Client: The target is a bacterial flavin-dependent dehydrogenase: MINKEIIIVGGGPAGAACAWTLKQKGITPLVLDKYSFPRPKVCAGWITPAVFKLLELRGDDYPYTVSQFDRINFHLFGLKIPVPTRQYAVRRYEFDAWLICRAGVPVNTYCVRNIIRKNGFYIIDDQYQCKYLIGAGGTHCPVYKTFFTQTRPRPPKSLIVAVEKEYPYDISHHQCHLWFFDHGLPGYAWYLPKGNNWLNIGIGAKFHTLKQRGQNIMDQWRHFTMDLQKKGFIRENPPIPKGHNYYFQHGPEKYRQDNAFIIGDAAGLSTLDMGEGIHGAVLSGIRVADAIVDNKPFVLPHPPRFSLPKILLPH

The starting minibinder is: MSREDETDEEYLERLLRKHNLPFYRRGRVYIYRDEDGDVLVYTPDGIIEEYDPDDPEDRELYERFR

A model of the two together, with the target as the first chain:
Amino acid sequence: MINKEIIIVGGGPAGAACAWTLKQKGITPLVLDKYSFPRPKVCAGWITPAVFKLLELRGDDYPYTVSQFDRINFHLFGLKIPVPTRQYAVRRYEFDAWLICRAGVPVNTYCVRNIIRKNGFYIIDDQYQCKYLIGAGGTHCPVYKTFFTQTRPRPPKSLIVAVEKEYPYDISHHQCHLWFFDHGLPGYAWYLPKGNNWLNIGIGAKFHTLKQRGQNIMDQWRHFTMDLQKKGFIRENPPIPKGHNYYFQHGPEKYRQDNAFIIGDAAGLSTLDMGEGIHGAVLSGIRVADAIVDNKPFVLPHPPRFSLPKILLPH
Amino acid sequence: MSREDETDEEYLERLLRKHNLPFYRRGRVYIYRDEDGDVLVYTPDGIIEEYDPDDPEDRELYERFR
């Protein structure tokens, strides 16, 4: 059985930030992810400047393409509102792999199935043992499922449903576009051109409101992609989307039970207005590492609740 | 029947067939493999999720699909 002081379940932005912070403090965790890196991740890949600041990314430290936008075109009730704002986009495929590589810690490709707590330790599938267990496995994190469903249930009203596709495309429109409430969608749609002729398109909505309106996400995808074709943003039939569901911030802020922790989407830290998960993922990863090393309570007293102030206001 | 009268399930199935992607349908529930090789589950509530091998209902669908 492999013994580690700290095991992190999940190597996405939350787990990578945690591993990176622990390593800077002289502690080397083991990261377990069900996929080897690089791997795809269903995400728009929208990065705010605040996320780069949290990650301490300076100058040209990041070697892959960062698509920069100096404005976002907001479409609201038929009006196009261009908003000057500095925003970035990355491909999660490269970004997640780079973040975990930068952490400089062991990463094992392993799908965690069963976790038990015994004699103050966590035993994972009779193969791993640790004193501290960090759940960074997203919405379906096994650490959340095992230890947190009773003490931190997820409210149905906080569920976000999203479908999106990132694919190679000969892009003729190079600006970022957001469409709000089109076809009665209780959410928004995006067109996010990226470097090297990659395109990300998608829609996301509050599930509770979508269901109350008698709507379905695939019908909304059909309407959105037809609109894109009519407007000349895409020329051919859209690809089959991937689904991704997650929870925005809600309920009691209990993210620790004994020496088990949840961070990122496992803890449901997406912003209330735009469903942004990466900021909360990175922040919670840093803060859980600090809490363990400094023997302090794990507190997220100011997780970002809203994205729009950071988008709409000058930096 | 026009495409505007198409149910959401009929639309999903049309897209899957158009892209020549394998799927299995049980009632209004679909399990399918996308272009990237990922296995996805569509429910009548309009939720698309990744296949979860720890969910008994997903495992039952997968045994019929594979």
């Amino acid at each position: 059985m492999i013994n580690k002081e700290i095991i992190i379940v999940g190597g996405g932005p939350a787990g990578a930030a945690c591993a990176w912070t622990l390593k800077q403090k002289g502690i080397t965790p083991l990261v377990l992810d069900k996929y080897s890196f690089p791997r795809p991740k269903v995400c728009a890949g929208w990065i705010t400047p605040a996320v780069f600041k949290l990650l301490e990314l300076r100058g040209d430290d990041y070697p892959y393409t960062v698509s920069q936008f100096d404005r976002i075109n907001f479409h609201l009730f038929g009006l196009k509102i261009p908003v000057p704002t500095r925003q970035y986009a990355v491909r999660r495929y490269e970004f997640d792999a780079w973040l975990i590589c930068r952490a400089g810690v062991p990463v094992n490709t392993y799908c965690v199935r069963n976790i038990i707590r015994k004699n103050g330790f966590y035993i994972i599938d009779d193969q791993y043992q640790c004193k501290y267990l960090i759940g960074a496995g997203g919405t379906h994190c096994p650490v959340y499922k095992t230890f947190f469903t009773q003490t931190r249930p997820r409210p149905p009203k906080s569920l976000i449903v999203a479908v999106e596709k990132e694919y190679p495309y000969d892009i003729s429109h190079h600006q970022c576009h957001l469409w709000f409430f089109d076809h009665g969608l209780p959410g928004y749609a995006w067109y996010l051109p990226k470097g090297n002729n990659w395109l990300n398109i998608g829609i996301g909505a509050k599930f509770h409101t979508l269901k109350q309106r008698g709507q379905n996400i695939m019908d909304q995808w059909r309407h959105f992609t037809m609109d894109l074709q009519k407007k000349g943003f895409i020329r051919e039939n859209p690809p089959i989307p991937k689904g991704h569901n997650y929870y925005f911030q809600h309920g009691p802020e209990k993210y620790r039970q004994d020496n088990a922790f949840i961070i990122g989407d496992a803890a449901g830290l997406s912003t209330l207005d735009m469903g942004e998960g990466i900021h909360g993922a990175v922040l919670s990863g840093i803060r859980v590492a600090d809490a363990i090393v400094d023997n302090k309570p794990f507190v997220l007293p100011h997780p970002p609740r809203f994205s729009l102030p950071k988008i709409l206001l000058p930096h | 029947m026009s495409r505007e009268d198409e149910t959401d399930e009929e639309y999903l199935e049309r897209l899957l067939r158009k892209h020549n992607l394998p799927f299995y349908r049980r009632g209004r529930v679909y399990i399918y493999r996308d272009e990237d090789g990922d296995v996805l589950v569509y429910t009548p509530d309009g939720i698309i999720e990744e296949y979860d091998p720890d969910d008994p209902e997903d495992r039952e669908l997968y045994e019929r699909f594979r």

Consultant: All structures and outcomes here are computed predictions, with no binding measurements behind them.

Client: What does tyrosine do in place of the binder's Leu40, a strand residue that only grazes the target's Pro241 and Lys242?

Consultant: It is predicted to be helpful, and this variant becomes the parent. The ring rests against Lys242, probably covering more of the lysine's hydrocarbon stem than leucine can.

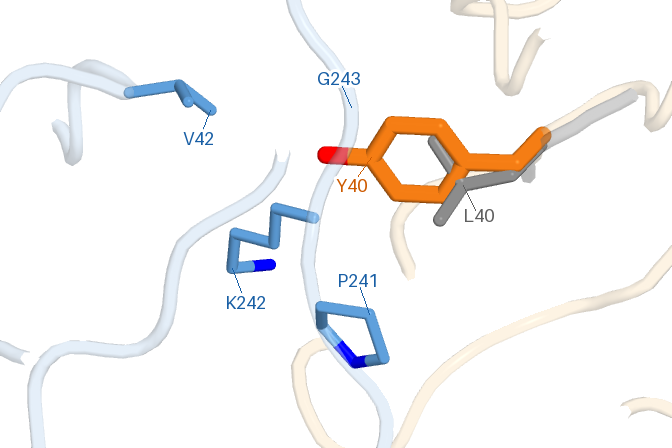
Tyrosine (orange) in place of Leu40 (gray), with target residues Pro241, Lys242 and Gly243 (blue). These views use one predicted model apiece and draw its polar contacts as dashes; the description keeps to bonds found in a majority of the models.

Client: Binder Ile48, on another strand, lies against the target's Val163, Met218 and Gly243. What about threonine there?

Consultant: The calculation strongly disfavors it. Threonine only brushes Val163, Gly243 and His244, and loses Met218. Reduced nonpolar contact may be costly in this parent, even though binder Glu49 gains hydrogen bonds to the target's His140 and Asn245.

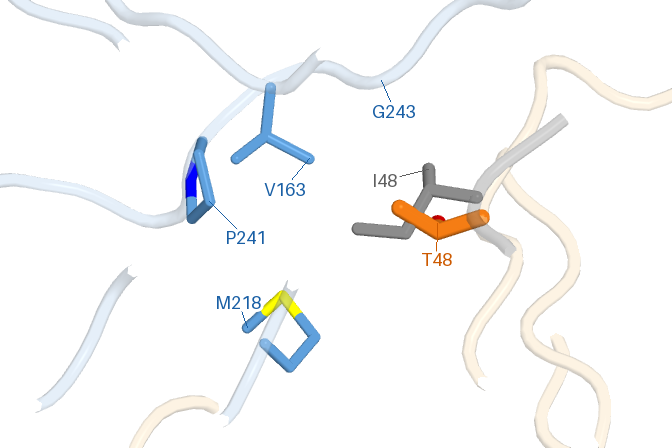
Threonine in place of Ile48, with the target's Val163, Met218 and Gly243.

Client: And tryptophan in place of Leu21, a loop residue touching the target's Ile240?

Consultant: That is predicted to be harmful. Tryptophan still meets Ile240, but binder Asp54 loses its salt bridge to the target's Arg113. The bulky ring may shift how the binder sits.

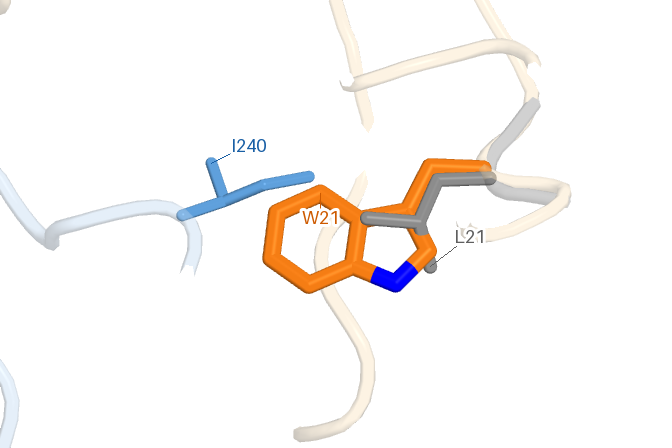
Tryptophan in place of Leu21, with the target's Ile240.

Client: The binder's loop residue Asp52 forms a salt bridge with the target's Lys145. Suppose it becomes tryptophan?

Consultant: The variant is disfavored. The ring reaches the target's Lys34, Tyr35 and Cys111, but this new surface apparently cannot make up for the lost charge pair.

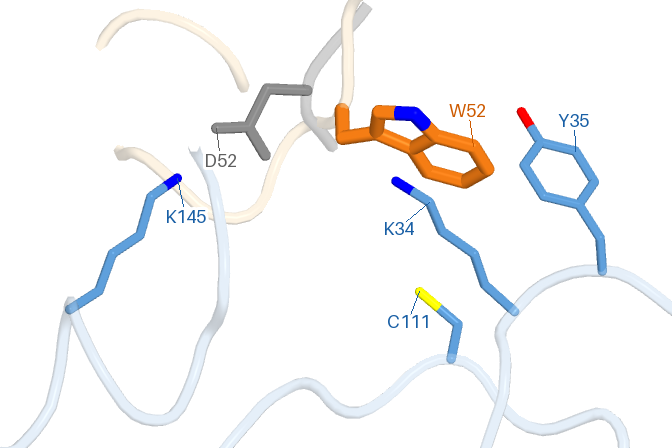
Tryptophan in place of Asp52, with the target's Lys34, Tyr35, Cys111 and Lys145.

Client: What about glutamine in place of Arg3, whose backbone hydrogen-bonds to the target's Arg222?

Consultant: It is predicted to be harmless, with no gain, so the parent stays. Glutamine keeps the bond, which needs no particular side chain.

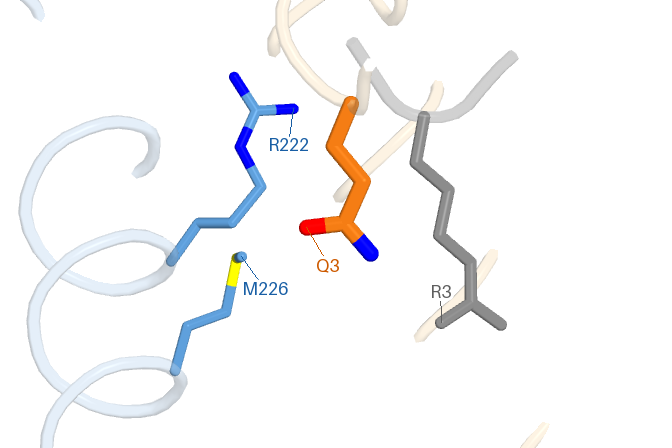
Glutamine in place of Arg3, with the target's Arg222 and Met226.

Client: And methionine in place of that same Arg3?

Consultant: The calculation is again indifferent. Methionine has no lasting target contact, while binder Asp8 gains a salt bridge to the target's Arg222. Position 3 seems to contribute little.

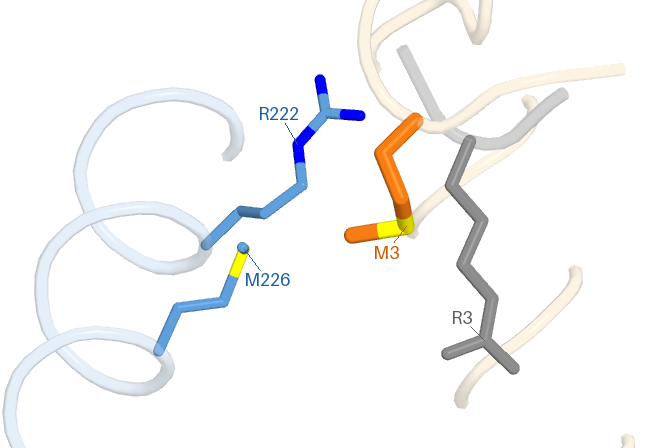
Methionine in place of Arg3, with the target's Arg222 and Met226.

Client: Asp8, in the binder's first helix, hydrogen-bonds to the target's Asn216 and lies against its Asp219. What does alanine do?

Consultant: The calculation favors it, and Ala8 joins Tyr40 in the parent. Alanine still touches Asn216, and removing a negative charge beside Asp219 probably relieves repulsion. Binder Leu12 now reaches the target's Met218, and Glu49 bonds to its His140 and Asn245, although binder Asp45, Asp52 and Asp54 lose their salt bridges.

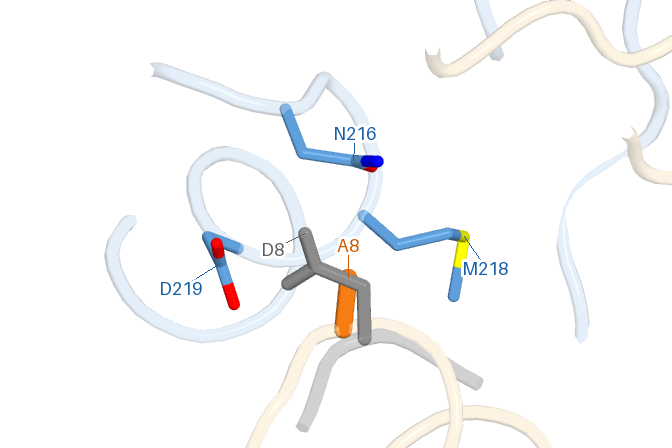
Alanine in place of Asp8, with the target's Asn216, Met218 and Asp219.

Client: On this parent, what about threonine in place of Ile48, which still contacts the target's Val163, Met218 and Gly243?

Consultant: This time it is predicted to be harmless, though not kept. Threonine again makes only glancing contacts, and these don't explain the different outcome. Perhaps the Ala8 parent depends less on this site.

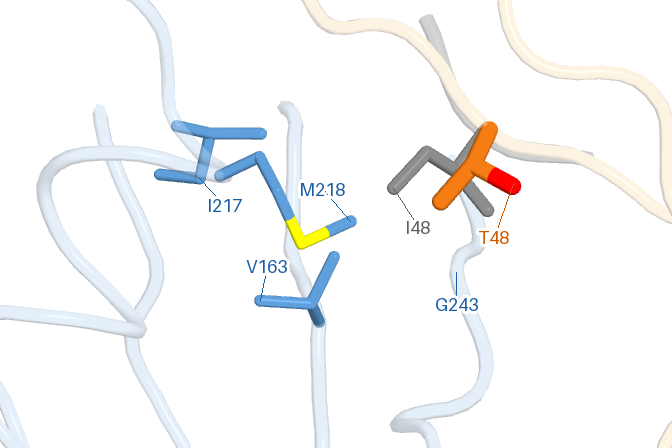
Threonine in place of Ile48 in the Ala8 parent, with the target's Val163, Met218 and Gly243.

Client: And valine in place of Ile48?

Consultant: It is neither favored nor disfavored. Valine, also branched and nonpolar, keeps isoleucine's partners and makes a backbone hydrogen bond with the target's His244. Isoleucine stays.

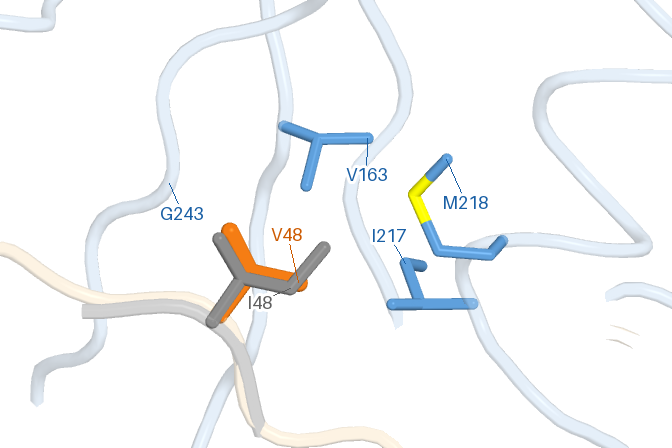
Valine in place of Ile48, with the target's Val163, Met218 and Gly243.

Client: The binder's helix residue His19 touches the target's Ile240 and hydrogen-bonds to the backbone of its Pro238. What if it becomes asparagine?

Consultant: The prediction hardly moves. Asparagine holds no persistent contact with the target, which suggests that the histidine's contacts are dispensable.

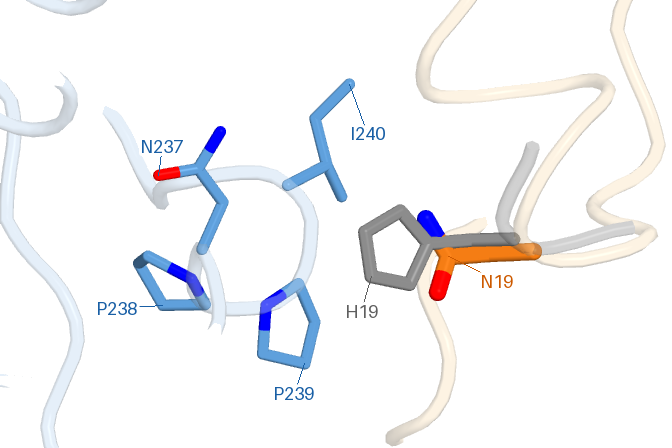
Asparagine in place of His19, with the target's Pro238, Pro239 and Ile240.

Client: Next door, binder Lys18 lies against the target's Asn237 and hydrogen-bonds to it. How does alanine fare?

Consultant: That mutation is predicted to be harmless, but no better. Alanine loses Asn237, while binder Leu15 picks up the target's Pro238. The lysine's bond may be worth little because water can replace it.

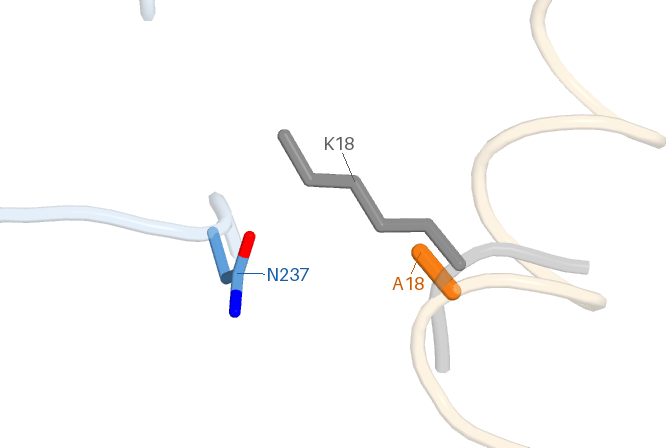
Alanine in place of Lys18, with the target's Asn237.

Client: What about methionine in place of Leu21, against the target's Ile240?

Consultant: The calculation treats it as about equal, so leucine stays. Methionine keeps the Ile240 contact, and its slim, flexible chain presumably fits where tryptophan's rigid ring is awkward.

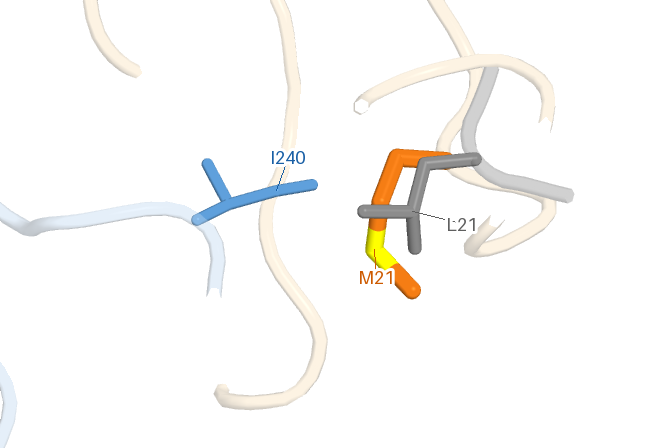
Methionine in place of Leu21, with the target's Ile240.

Client: Binder Ala8 touches the target's Asn216. What does glycine do there?

Consultant: It comes out neutral and is not adopted. Glycine gives up Asn216 but makes a backbone hydrogen bond to the target's Asp219. Like alanine, it is small and uncharged, which seems to be what matters.

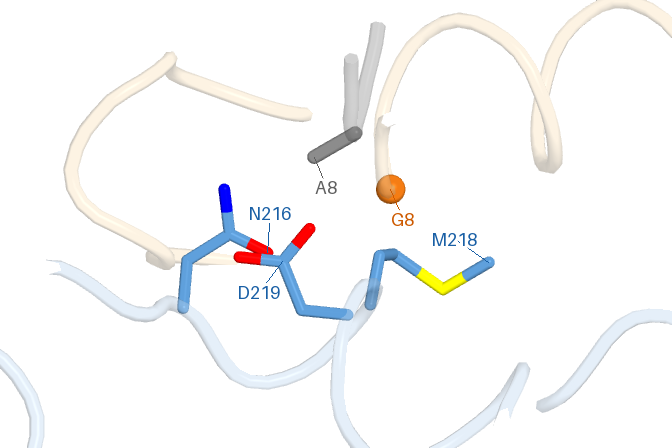
Glycine in place of Ala8, with the target's Asn216 and Asp219.

Client: And tyrosine in place of Ala8?

Consultant: Tyrosine is predicted to be harmful. It lies against the target's Asn216 and Asp219, and binder Glu57 loses its salt bridge to the target's Lys145, while Asp52 and Asp54 regain theirs. A large ring may keep the helix from settling close.

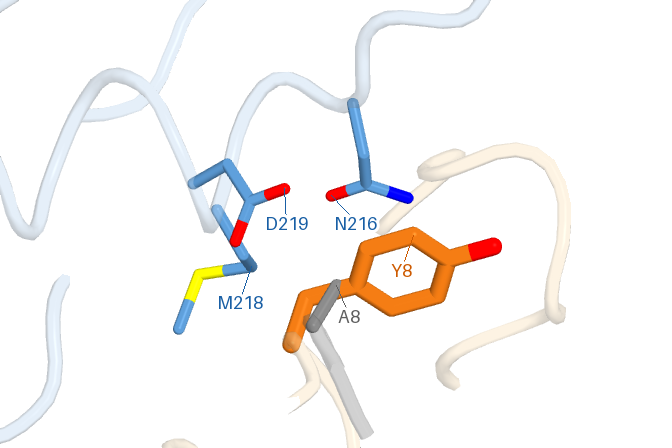
Tyrosine in place of Ala8, with the target's Asn216 and Asp219.

Client: What about glutamate in place of His19, beside the target's Pro238 and Ile240?

Consultant: It is predicted to be harmless without helping, so histidine remains. Glutamate touches the target's Pro239 and Ile240 and hydrogen-bonds to the latter's backbone. This position appears to accept varied polar side chains.

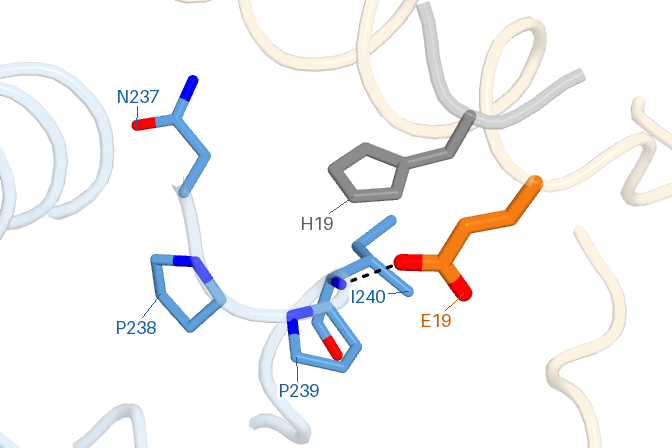
Glutamate in place of His19, with the target's Pro238, Pro239 and Ile240.

Client: Binder Leu16, on the same helix, also meets the target's Ile240. What happens with alanine?

Consultant: The mutation is predicted to be very harmful. Alanine scarcely reaches Ile240, and binder Ala8 loses touch with the target's Asn216. Leucine probably fills the nonpolar pocket around Ile240, and may also steady the binder's own helix.

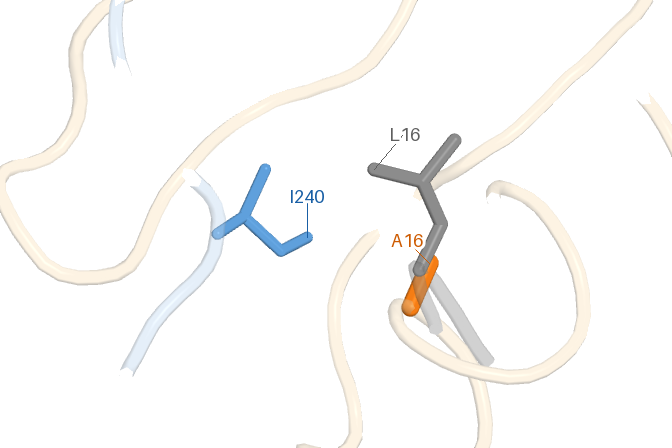
Alanine in place of Leu16, with the target's Ile240.

Client: The binder's strand residue Glu49 hydrogen-bonds to the target's His140 and Asn245, and leans on the latter. What about aspartate?

Consultant: Aspartate is favored by the calculation and is carried forward. It lets go of Asn245 but keeps the His140 bond and now nestles against that residue. The shorter chain may hold its carboxylate there with less loss of flexibility.

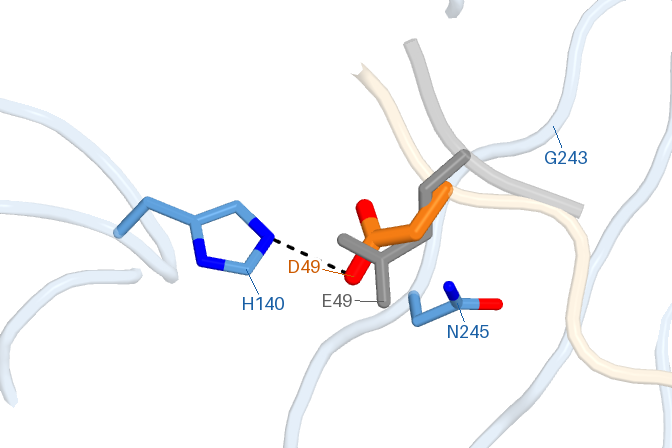
Aspartate in place of Glu49, with the target's His140 and Asn245.

Client: Which design is best overall?

Consultant: The one with Ala8, Tyr40 and Asp49. The calculation favors it by a wide margin over the start and models its interface with confidence: MSREDETAEEYLERLLRKHNLPFYRRGRVYIYRDEDGDVYVYTPDGIIDEYDPDDPEDRELYERFR

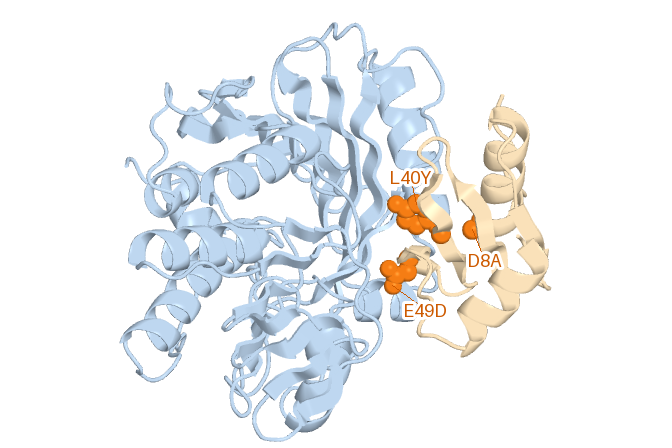
The final complex, with the target pale blue, the binder pale orange and the mutated side chains as orange spheres.

Client: So what does this target want from a binder?

Consultant: The predictions favor nonpolar cover for the target's Ile240 and Met218. Binder Leu15, Leu16, Leu21 and Tyr32 surround Ile240, with leucine much preferred to alanine at 16, and leucine or methionine suiting 21. Binder Tyr11, Leu12, Tyr42 and Ile48 meet Met218. Isoleucine or valine serves at 48, while threonine's effect depends on the parent.

They also favor tyrosine at binder position 40 against the target's Lys242, a small uncharged residue at 8 near its Asp219, and aspartate at 49 beside its His140. Acidic binder residues pair with the target's positive charges, including Asp34, Asp36 and Asp38 with Lys242, and Asp52 with Lys145, though of these only Asp52 is probed by mutation. Binder positions 3, 18 and 19 look tolerant. The calculation disfavors aspartate at 8, bulky rings at 8, 21 and 52, and above all trimming Leu16 to alanine.